Substitutions in a minibinder against an actinomycete winged helix-turn-helix transcriptional regulator

The starting design was a 66-residue minibinder that laid two helices against a winged helix-turn-helix transcriptional regulator from Actinomycetes. Nothing was tested at the bench; all structures and effects on binding were computed.

Target: MDDGIAEAYTALGIEGVPTRFSAALMFLEDGAMSIRDLAERCGVTHSAMSQSVAAMRKSGLVDSEPGEDARSRIVSLTDHGREVAPQLWNEWYATERAVREVADEAGISLDEVVTSMSAALDRESFTDRLLRQMREDSTRAQGFPTSQSFPKSQGDR

Starting design: RRRSDRTPAERARDEREHRIIAYQVYLRSRDALFEWQRENGENNEDMVFLVAGLPGRLVFLLLEQQ

This is the structural model for those sequences.
């Protein structure tokens, strides 16, 4: 398992690049941006992105400079980062092609799977289906587990 | 924004972003699977496809279906 993927990483020149850096490096190919913008695009907190940027800088992949507003930090790829980022795309495209080949050989259209399942979820959401199944189990057996919150994770204010 | 309201350049940018997000999902799933396999002495390529590869592709397709 690790040997095959490790060999591919070495061949692509990305050996030792933690996978958690990948999205940030790929977004930065389009140009430098603030830590805030990078965090938003990667779907992580500002604090988490700041830590990742520090680690990427230590690894020689990015530079970090004060922006026009001295309170903001602007992140850009180094020359090394610009060599690494395209190889992440190469690995991803190869992965996508391999997945497509397996699905095609199995006679499965992933586009149709998504369309059909999305239509079913439009009729009744996954969450509603889950809650309904849990009620039916309670009626047949023991009471509903009530100790765990069931709201959406963030809770809207 | 509705798809019909976007320029070709905006659509290309959105597609690129969706691909990066899908890759992030794939990598996180793959890393979690490799950690579990290491702890359990497993080396099963079918699990990499099913647990990480398919979900990564499906996430991309779902994001594109706006």
């Amino acid at each position: 398992m690790d040997d095959g993927i490790a060999e591919a990483y070495t061949a692509l020149g990305i050996e030792g690049v933690p996978t958690r850096f990948s999205a940030a490096l790929m977004f930065l190919e389009d140009g430098a941006m603030s830590i805030r913008d990078l965090a938003e695009r990667c779907g992580v907190t500002h604090s988490a992105m700041s830590q990742s940027v520090a680690a990427m800088r230590k690894s020689g992949l990015v530079d970090s400079e004060p922006g026009e507003d001295a309170r903001s930090r602007i992140v850009s790829l180094t020359d090394h980062g610009r060599e690494v980022a395209p190889q992440l795309w190469n690995e991803w495209y190869a992965t996508e092609r391999a997945v497509r080949e397996v699905a095609d050989e199995a006679g499965i259209s992933l586009d149709e799977v998504v369309t059909s399942m999305s239509a079913a979820l439009d009729r009744e959401s996954f969450t509603d289906r889950l809650l309904r199944q849990m009620r039916e189990d309670s009626t047949r057996a023991q009471g509903f587990p009530t100790s765990q919150s069931f709201p959406k994770s963030q809770g809207d204010r | 924004r509705r798809r019909s309201d976007r320029t070709p350049a905006e659509r290309a940018r959105d597609e690129r972003e969706h691909r990066i997000i899908a890759y992030q999902v794939y990598l996180r799933s793959r890393d979690a699977l490799f950690e579990w396999q290491r702890e359990n002495g497993e080396n099963n390529e079918d699990m990499v496809f099913l647990v990480a590869g398919l979900p990564g592709r499906l996430v991309f397709l779902l994001l594109e279906q706006q």

Binder helix 1 ran across target Met26, Phe27, Trp89 and Trp92 toward the target's N terminus. Helix 2 lay along a largely nonpolar strip that included target Val99, Leu110 and Val114.

1. I20R with L61M greatly reduced predicted target engagement relative to the starting design. Binder Ile20 had nestled among target Ala23, Met26, Phe27 and Trp89, and binder Leu61 against target Leu110, Asp111 and Val114. The variant could not be placed reliably. Burying a charge at position 20 was a plausible cause, although L61M may have contributed.

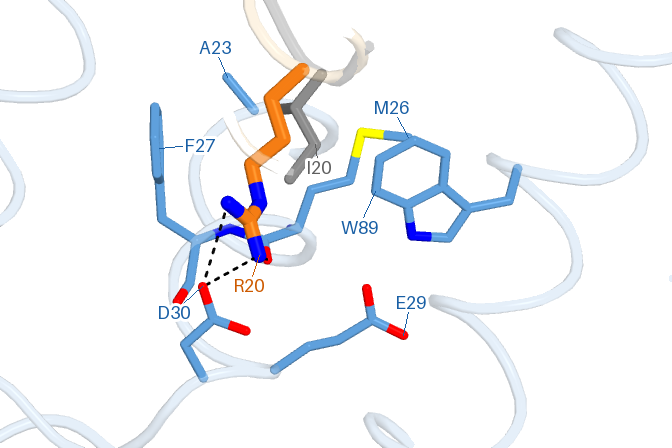
I20R, with the old side chain gray, the new one orange, and target residues including Met26, Phe27 and Trp89 blue. Here and below, any dashes link polar atoms that lie close in one sampled model; only those that persist from model to model count as bonds in the text.

2. Y23F with F34I, versus the starting design, was predicted to bind far more weakly. Removing the hydroxyl of binder Tyr23 eliminated a hydrogen bond to target Glu91, though most ring packing survived. Farther along helix 1, position 34 lost its hold on target Met1 and Ile5.

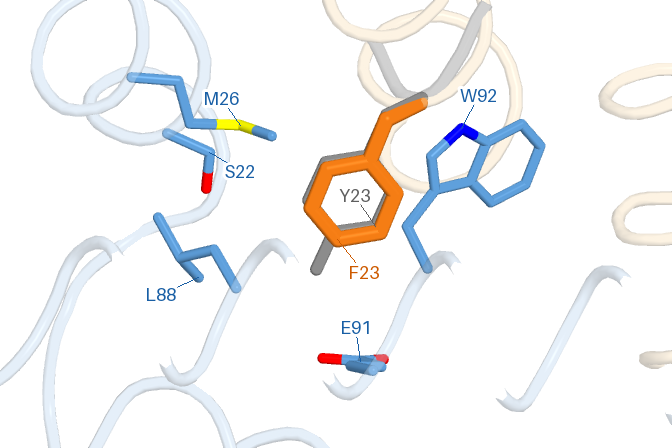
Y23F beside target Met26, Leu88, Glu91 and Trp92.

3. Introduced into the binder, R38F and L54F lowered predicted affinity. Position 38 made no lasting contact either way, while position 54 on helix 2 extended its reach from target Leu110 to Val99 and Ala103. Losses elsewhere, including the salt bridge from binder Arg30 to target Glu91, may have outweighed this.

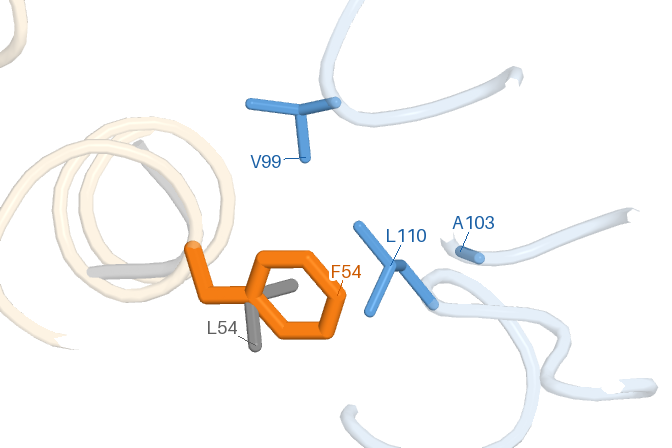
L54F beside target Val99, Ala103 and Leu110.

4. The A22V and G56Y variant, modelled with the target, was seemingly a weaker binder. Both positions went from grazing target Trp92 to resting against it, but binder Phe49 left target Val99 and Val102 for Ile5. The added bulk may have disturbed the seating of helix 2.

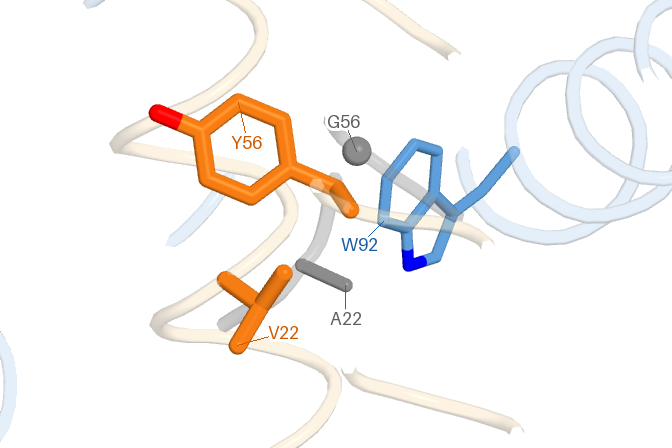
G56Y and A22V beside target Trp92.

5. I20M with L62I sharply reduced computed engagement. Binder Met20 kept target Met26, Phe27 and Trp89 but lost Ala23, while position 62 still met target Val114. Flexible methionine perhaps fitted the patch less well than branched isoleucine.

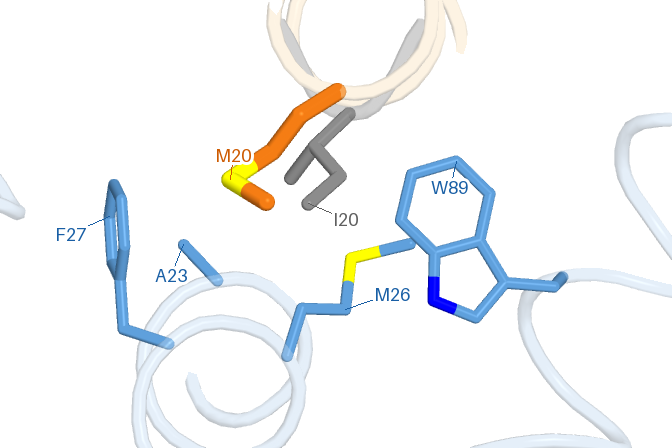
I20M among target Ala23, Met26, Phe27 and Trp89.

6. R30M with L54F was predicted to bind more weakly than the starting design. Binder Arg30 had touched target Ile5, hydrogen-bonded to Tyr9 and paired with Glu91; methionine kept none of these. Binder Phe54 met only target Leu110, as leucine had. Both designs containing L54F fared worse, so R30M could not be blamed alone.

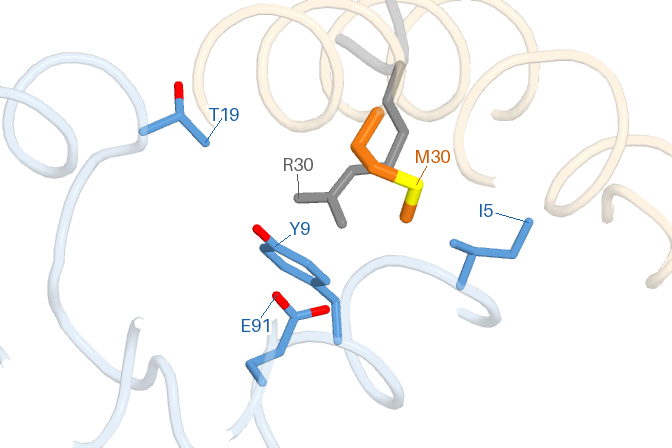
R30M near target Ile5, Tyr9, Thr19 and Glu91.

7. Introduced into helix 2, E45D and R57V improved predicted affinity. Position 45, previously unengaged, reached target Met1 and hydrogen-bonded to the Asp2 backbone despite the like charges. Position 57 traded a salt bridge with target Glu96 for packing against Glu96 and Val99, retaining Leu110. Valine plausibly suited this nonpolar strip, but neither substitution was tested alone. Both were carried forward.

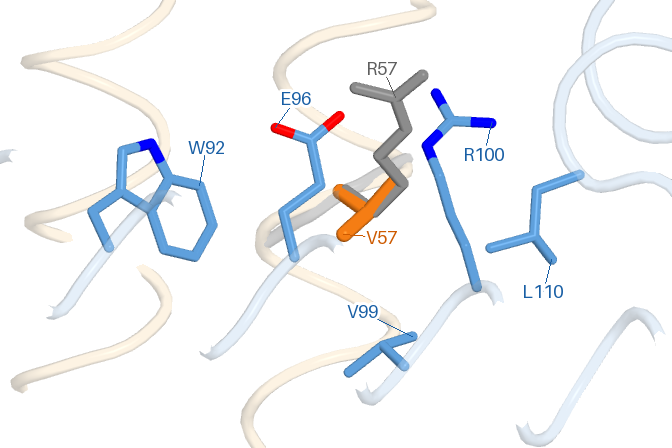
R57V beside target Glu96, Val99 and Leu110.

8. The E64A variant, modelled in complex, seemingly bound about as well as the best design so far. Neither side chain at this helix 2 position made sustained contact with the target, consistent with the outcome.

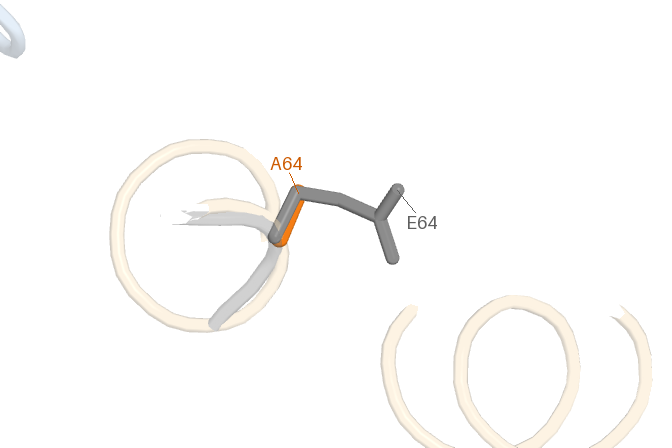
E64A, with no target residue near enough to draw.

9. D45P left predicted engagement comparable to that of the best design so far. Proline exchanged contacts with target Met1 and Asp2 for packing on Ile5. Losing a hydrogen bond may have been offset by this and by relief of charge repulsion. Binder Asp45 was retained.

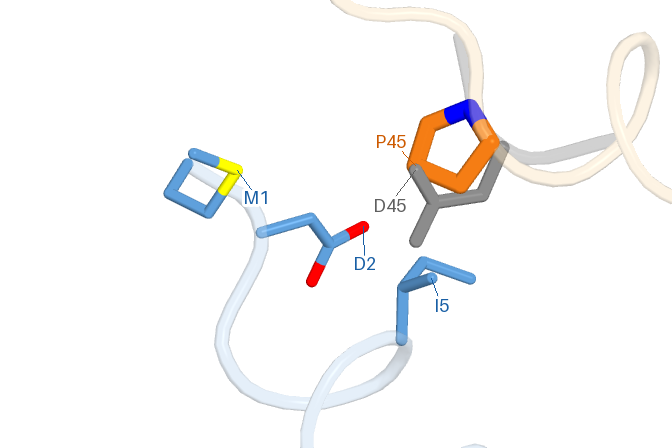
D45P near target Met1, Asp2 and Ile5.

10. G53L, versus the best design so far, was predicted to bind far more weakly. Glycine had only brushed target Val99, whereas leucine pressed on Val99 and Trp92. Hydrogen bonds from binder Tyr26 to target Glu91 and binder Asp45 to target Asp2 disappeared as other contacts formed, suggesting that helix 2 had little room here.

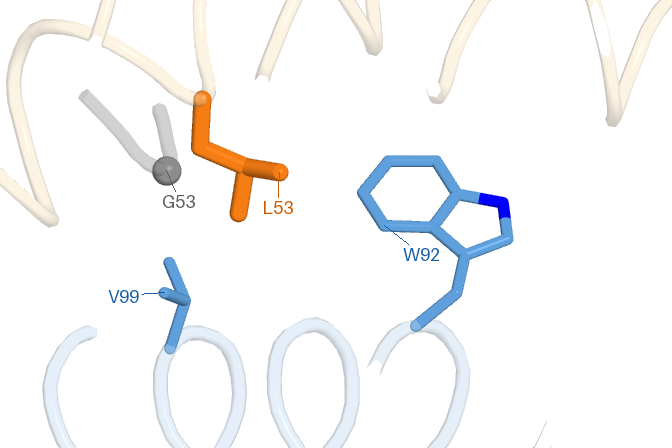
G53L beside target Trp92 and Val99.

11. Introduced together, Y23V and V57Y severely compromised predicted affinity. Binder Val23 still touched target Met26 and Trp92 but could not reproduce tyrosine's hydrogen bonds to target Glu91 and the Leu88 backbone. Binder Tyr57, although larger than valine, lost target Val99.

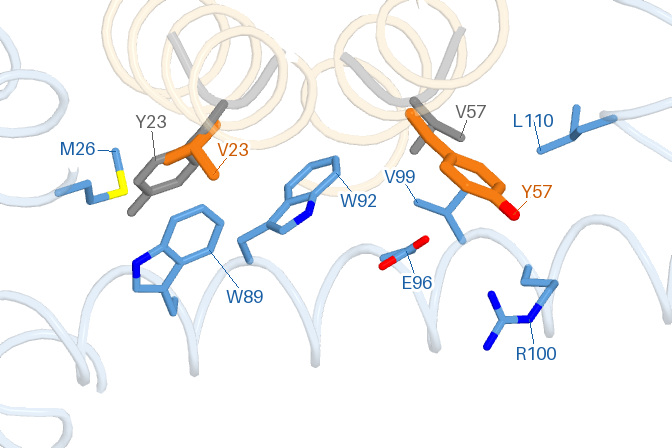
Y23V and V57Y with target Met26, Trp92, Glu96, Val99 and Leu110.

12. The modelled L62I variant was seemingly little different as a binder and was not kept. Both isomers rested on target Val114. This pointed to I20M as the likelier liability in design 5, although the background had since changed.

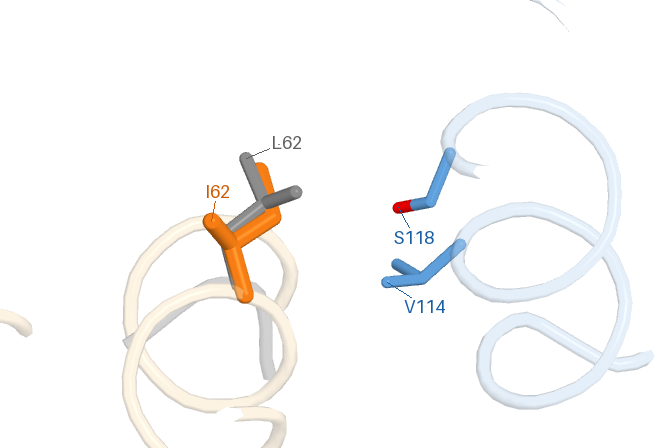
L62I beside target Val114 and Ser118.

13. Y23W with F34M greatly reduced predicted engagement. Binder Trp23 preserved packing on target Met26 and Trp92 but lacked the hydrogen bonds to Glu91 and Leu88, and position 34 let go of target Met1. Aromatic bulk apparently could not replace the tyrosine, though F34M confounded the comparison.

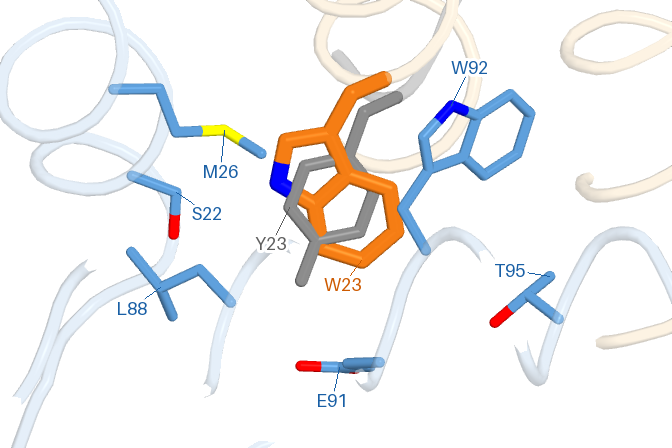
Y23W among target Ser22, Met26, Glu91 and Trp92.

14. F34R was roughly equivalent to the best design so far in predicted binding and was not kept. Arginine gave up target Met1 and only skimmed Ile5. The ring at binder position 34 thus seemed dispensable, casting suspicion on position 23 in designs 2 and 13.

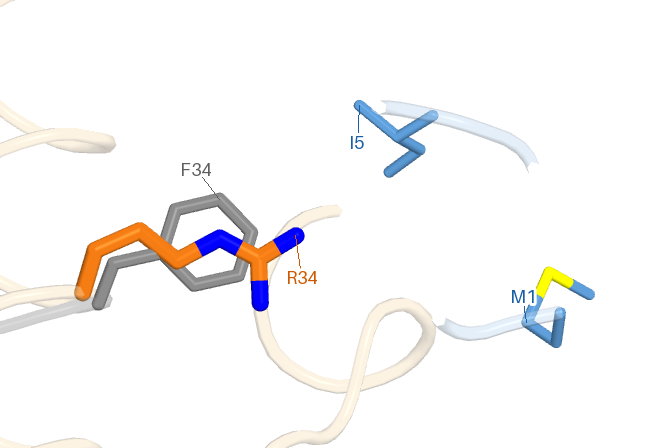
F34R near target Met1 and Ile5.

15. Introduced into helix 1, R19I improved predicted affinity. Binder Arg19 had formed a salt bridge with target Glu96 and, through its backbone, a hydrogen bond to Trp92. Isoleucine lost both but added target Trp92 to the existing packing on Trp89 and Tyr93. A compact hydrocarbon probably suited this aromatic cluster better. R19I was carried forward.

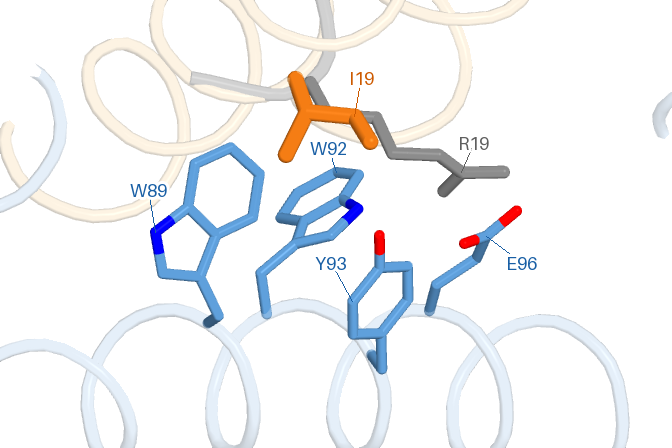
R19I among target Trp89, Trp92, Tyr93 and Glu96.

16. The E17W and D31W variant, as modelled, seemed a far weaker binder and found no dependable placement. Binder Glu17 had paired with target Arg41, while binder Asp31 had hydrogen-bonded to target Thr19 and touched Ile5. Lost polar partners or excess bulk at either site could have been responsible.

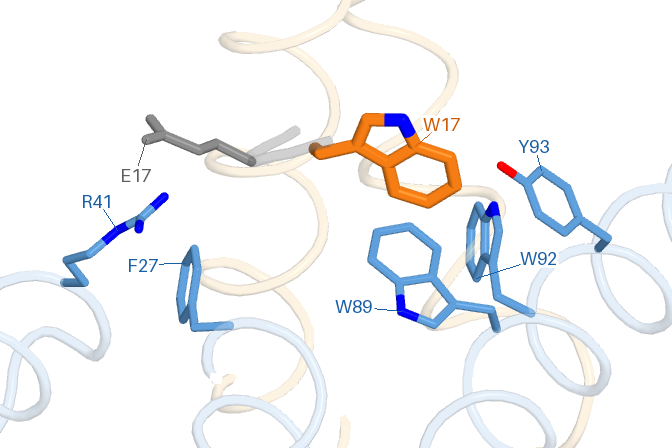
E17W overlaid on the earlier design's pose, with target residues including Phe27 and Arg41.

17. L58F with L62R sharply reduced computed engagement, leaving the binding geometry uncertain. Binder Leu58 had lain at the fringe of target Leu110 and Val114, and binder Leu62 against that valine. A larger ring or a charge may have been poorly accommodated on this nonpolar surface.

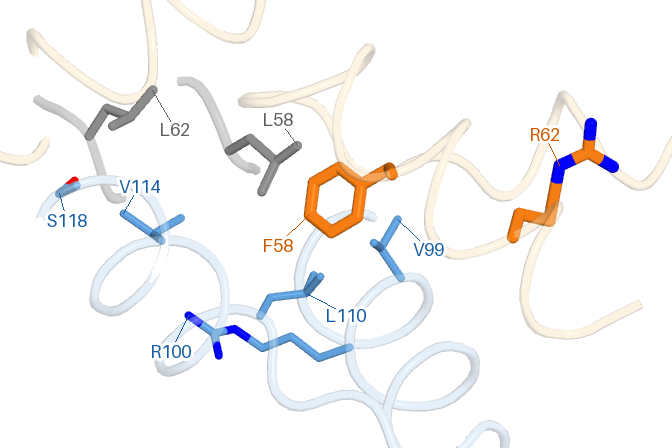
L58F and L62R overlaid on the earlier design's pose, near target Leu110, Val114 and Ser118.

18. F34W with L58V, versus the best design so far, was predicted to bind far more weakly. Position 34 lost target Ile5 and Ala8, position 58 lost its marginal contacts with target Leu110 and Val114, and the binder shifted. The contacts did not reveal which substitution drove the movement.

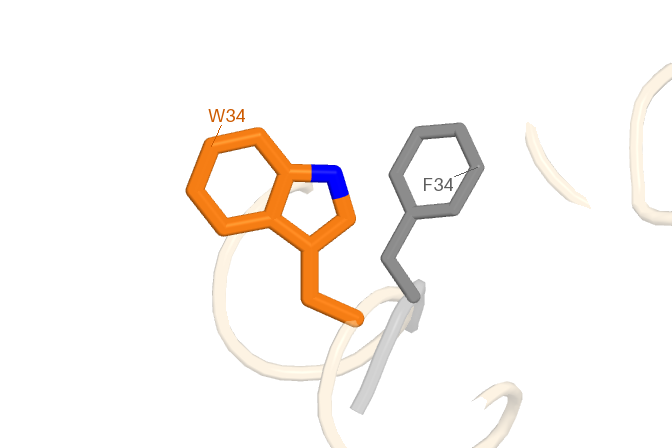
F34W with the old binder overlaid on the new pose and no target residue near enough to draw.

19. Introduced alone, R16L severely compromised predicted affinity, and no reliable complex emerged. Arg16 on binder helix 1 had formed a salt bridge with target Asp30 and leaned on Trp89. Leucine presumably lacked the charge and reach to do both.

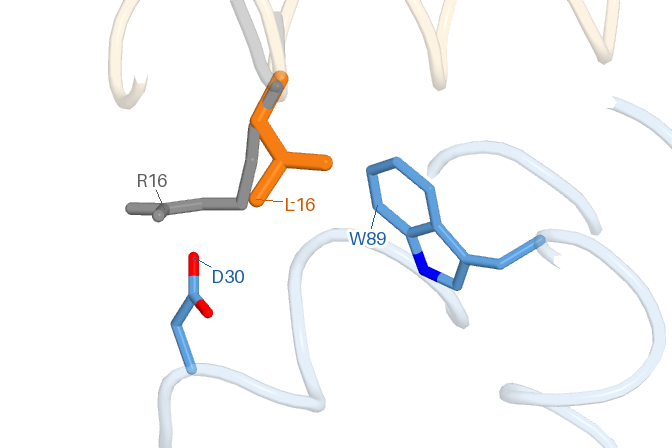
R16L overlaid on the earlier design's pose, beside target Asp30 and Trp89.

The best design overall was design 15, carrying R19I, E45D and R57V. It was predicted to bind far better than the starting design, with a confidently modelled interface.

Final design: RRRSDRTPAERARDEREHIIIAYQVYLRSRDALFEWQRENGENNDDMVFLVAGLPGVLVFLLLEQQ

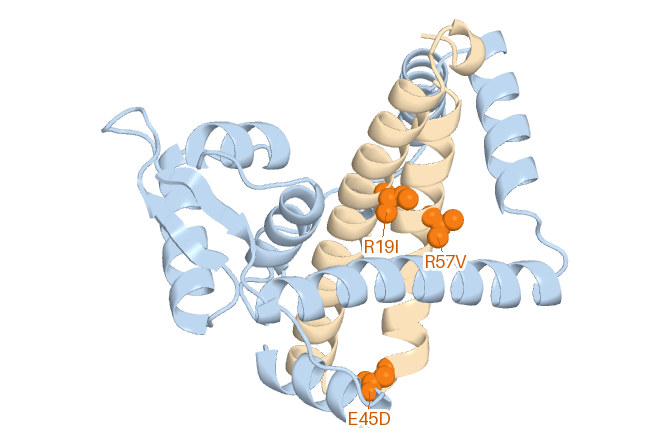
The final complex, with the target pale blue, the binder pale orange, and the R19I, E45D and R57V side chains as orange spheres.

The predictions favored a snug nonpolar center on binder helix 1, with Ile19 and Ile20 covering target Met26, Phe27, Trp89, Trp92 and Tyr93. Around it they favored matched polar groups: most clearly binder Arg16 opposite target Asp30 and, on the evidence of paired substitutions, Tyr23, Glu17 and Asp31 opposite target Glu91, Arg41 and Thr19, respectively. On helix 2 they favored glycine at 53 and, less certainly, valine at 57 and medium aliphatic side chains at 54, 58, 61 and 62, facing target Val99, Leu110 and Val114. Binder positions 34, 45, 62 and 64 each tolerated a substitution. The predictions argued against bulk at 53, and probably against charge at 20 or 62, loss of the Tyr23 hydroxyl, and enlarging 22 and 56 together beside target Trp92, even where extra bulk created new contacts.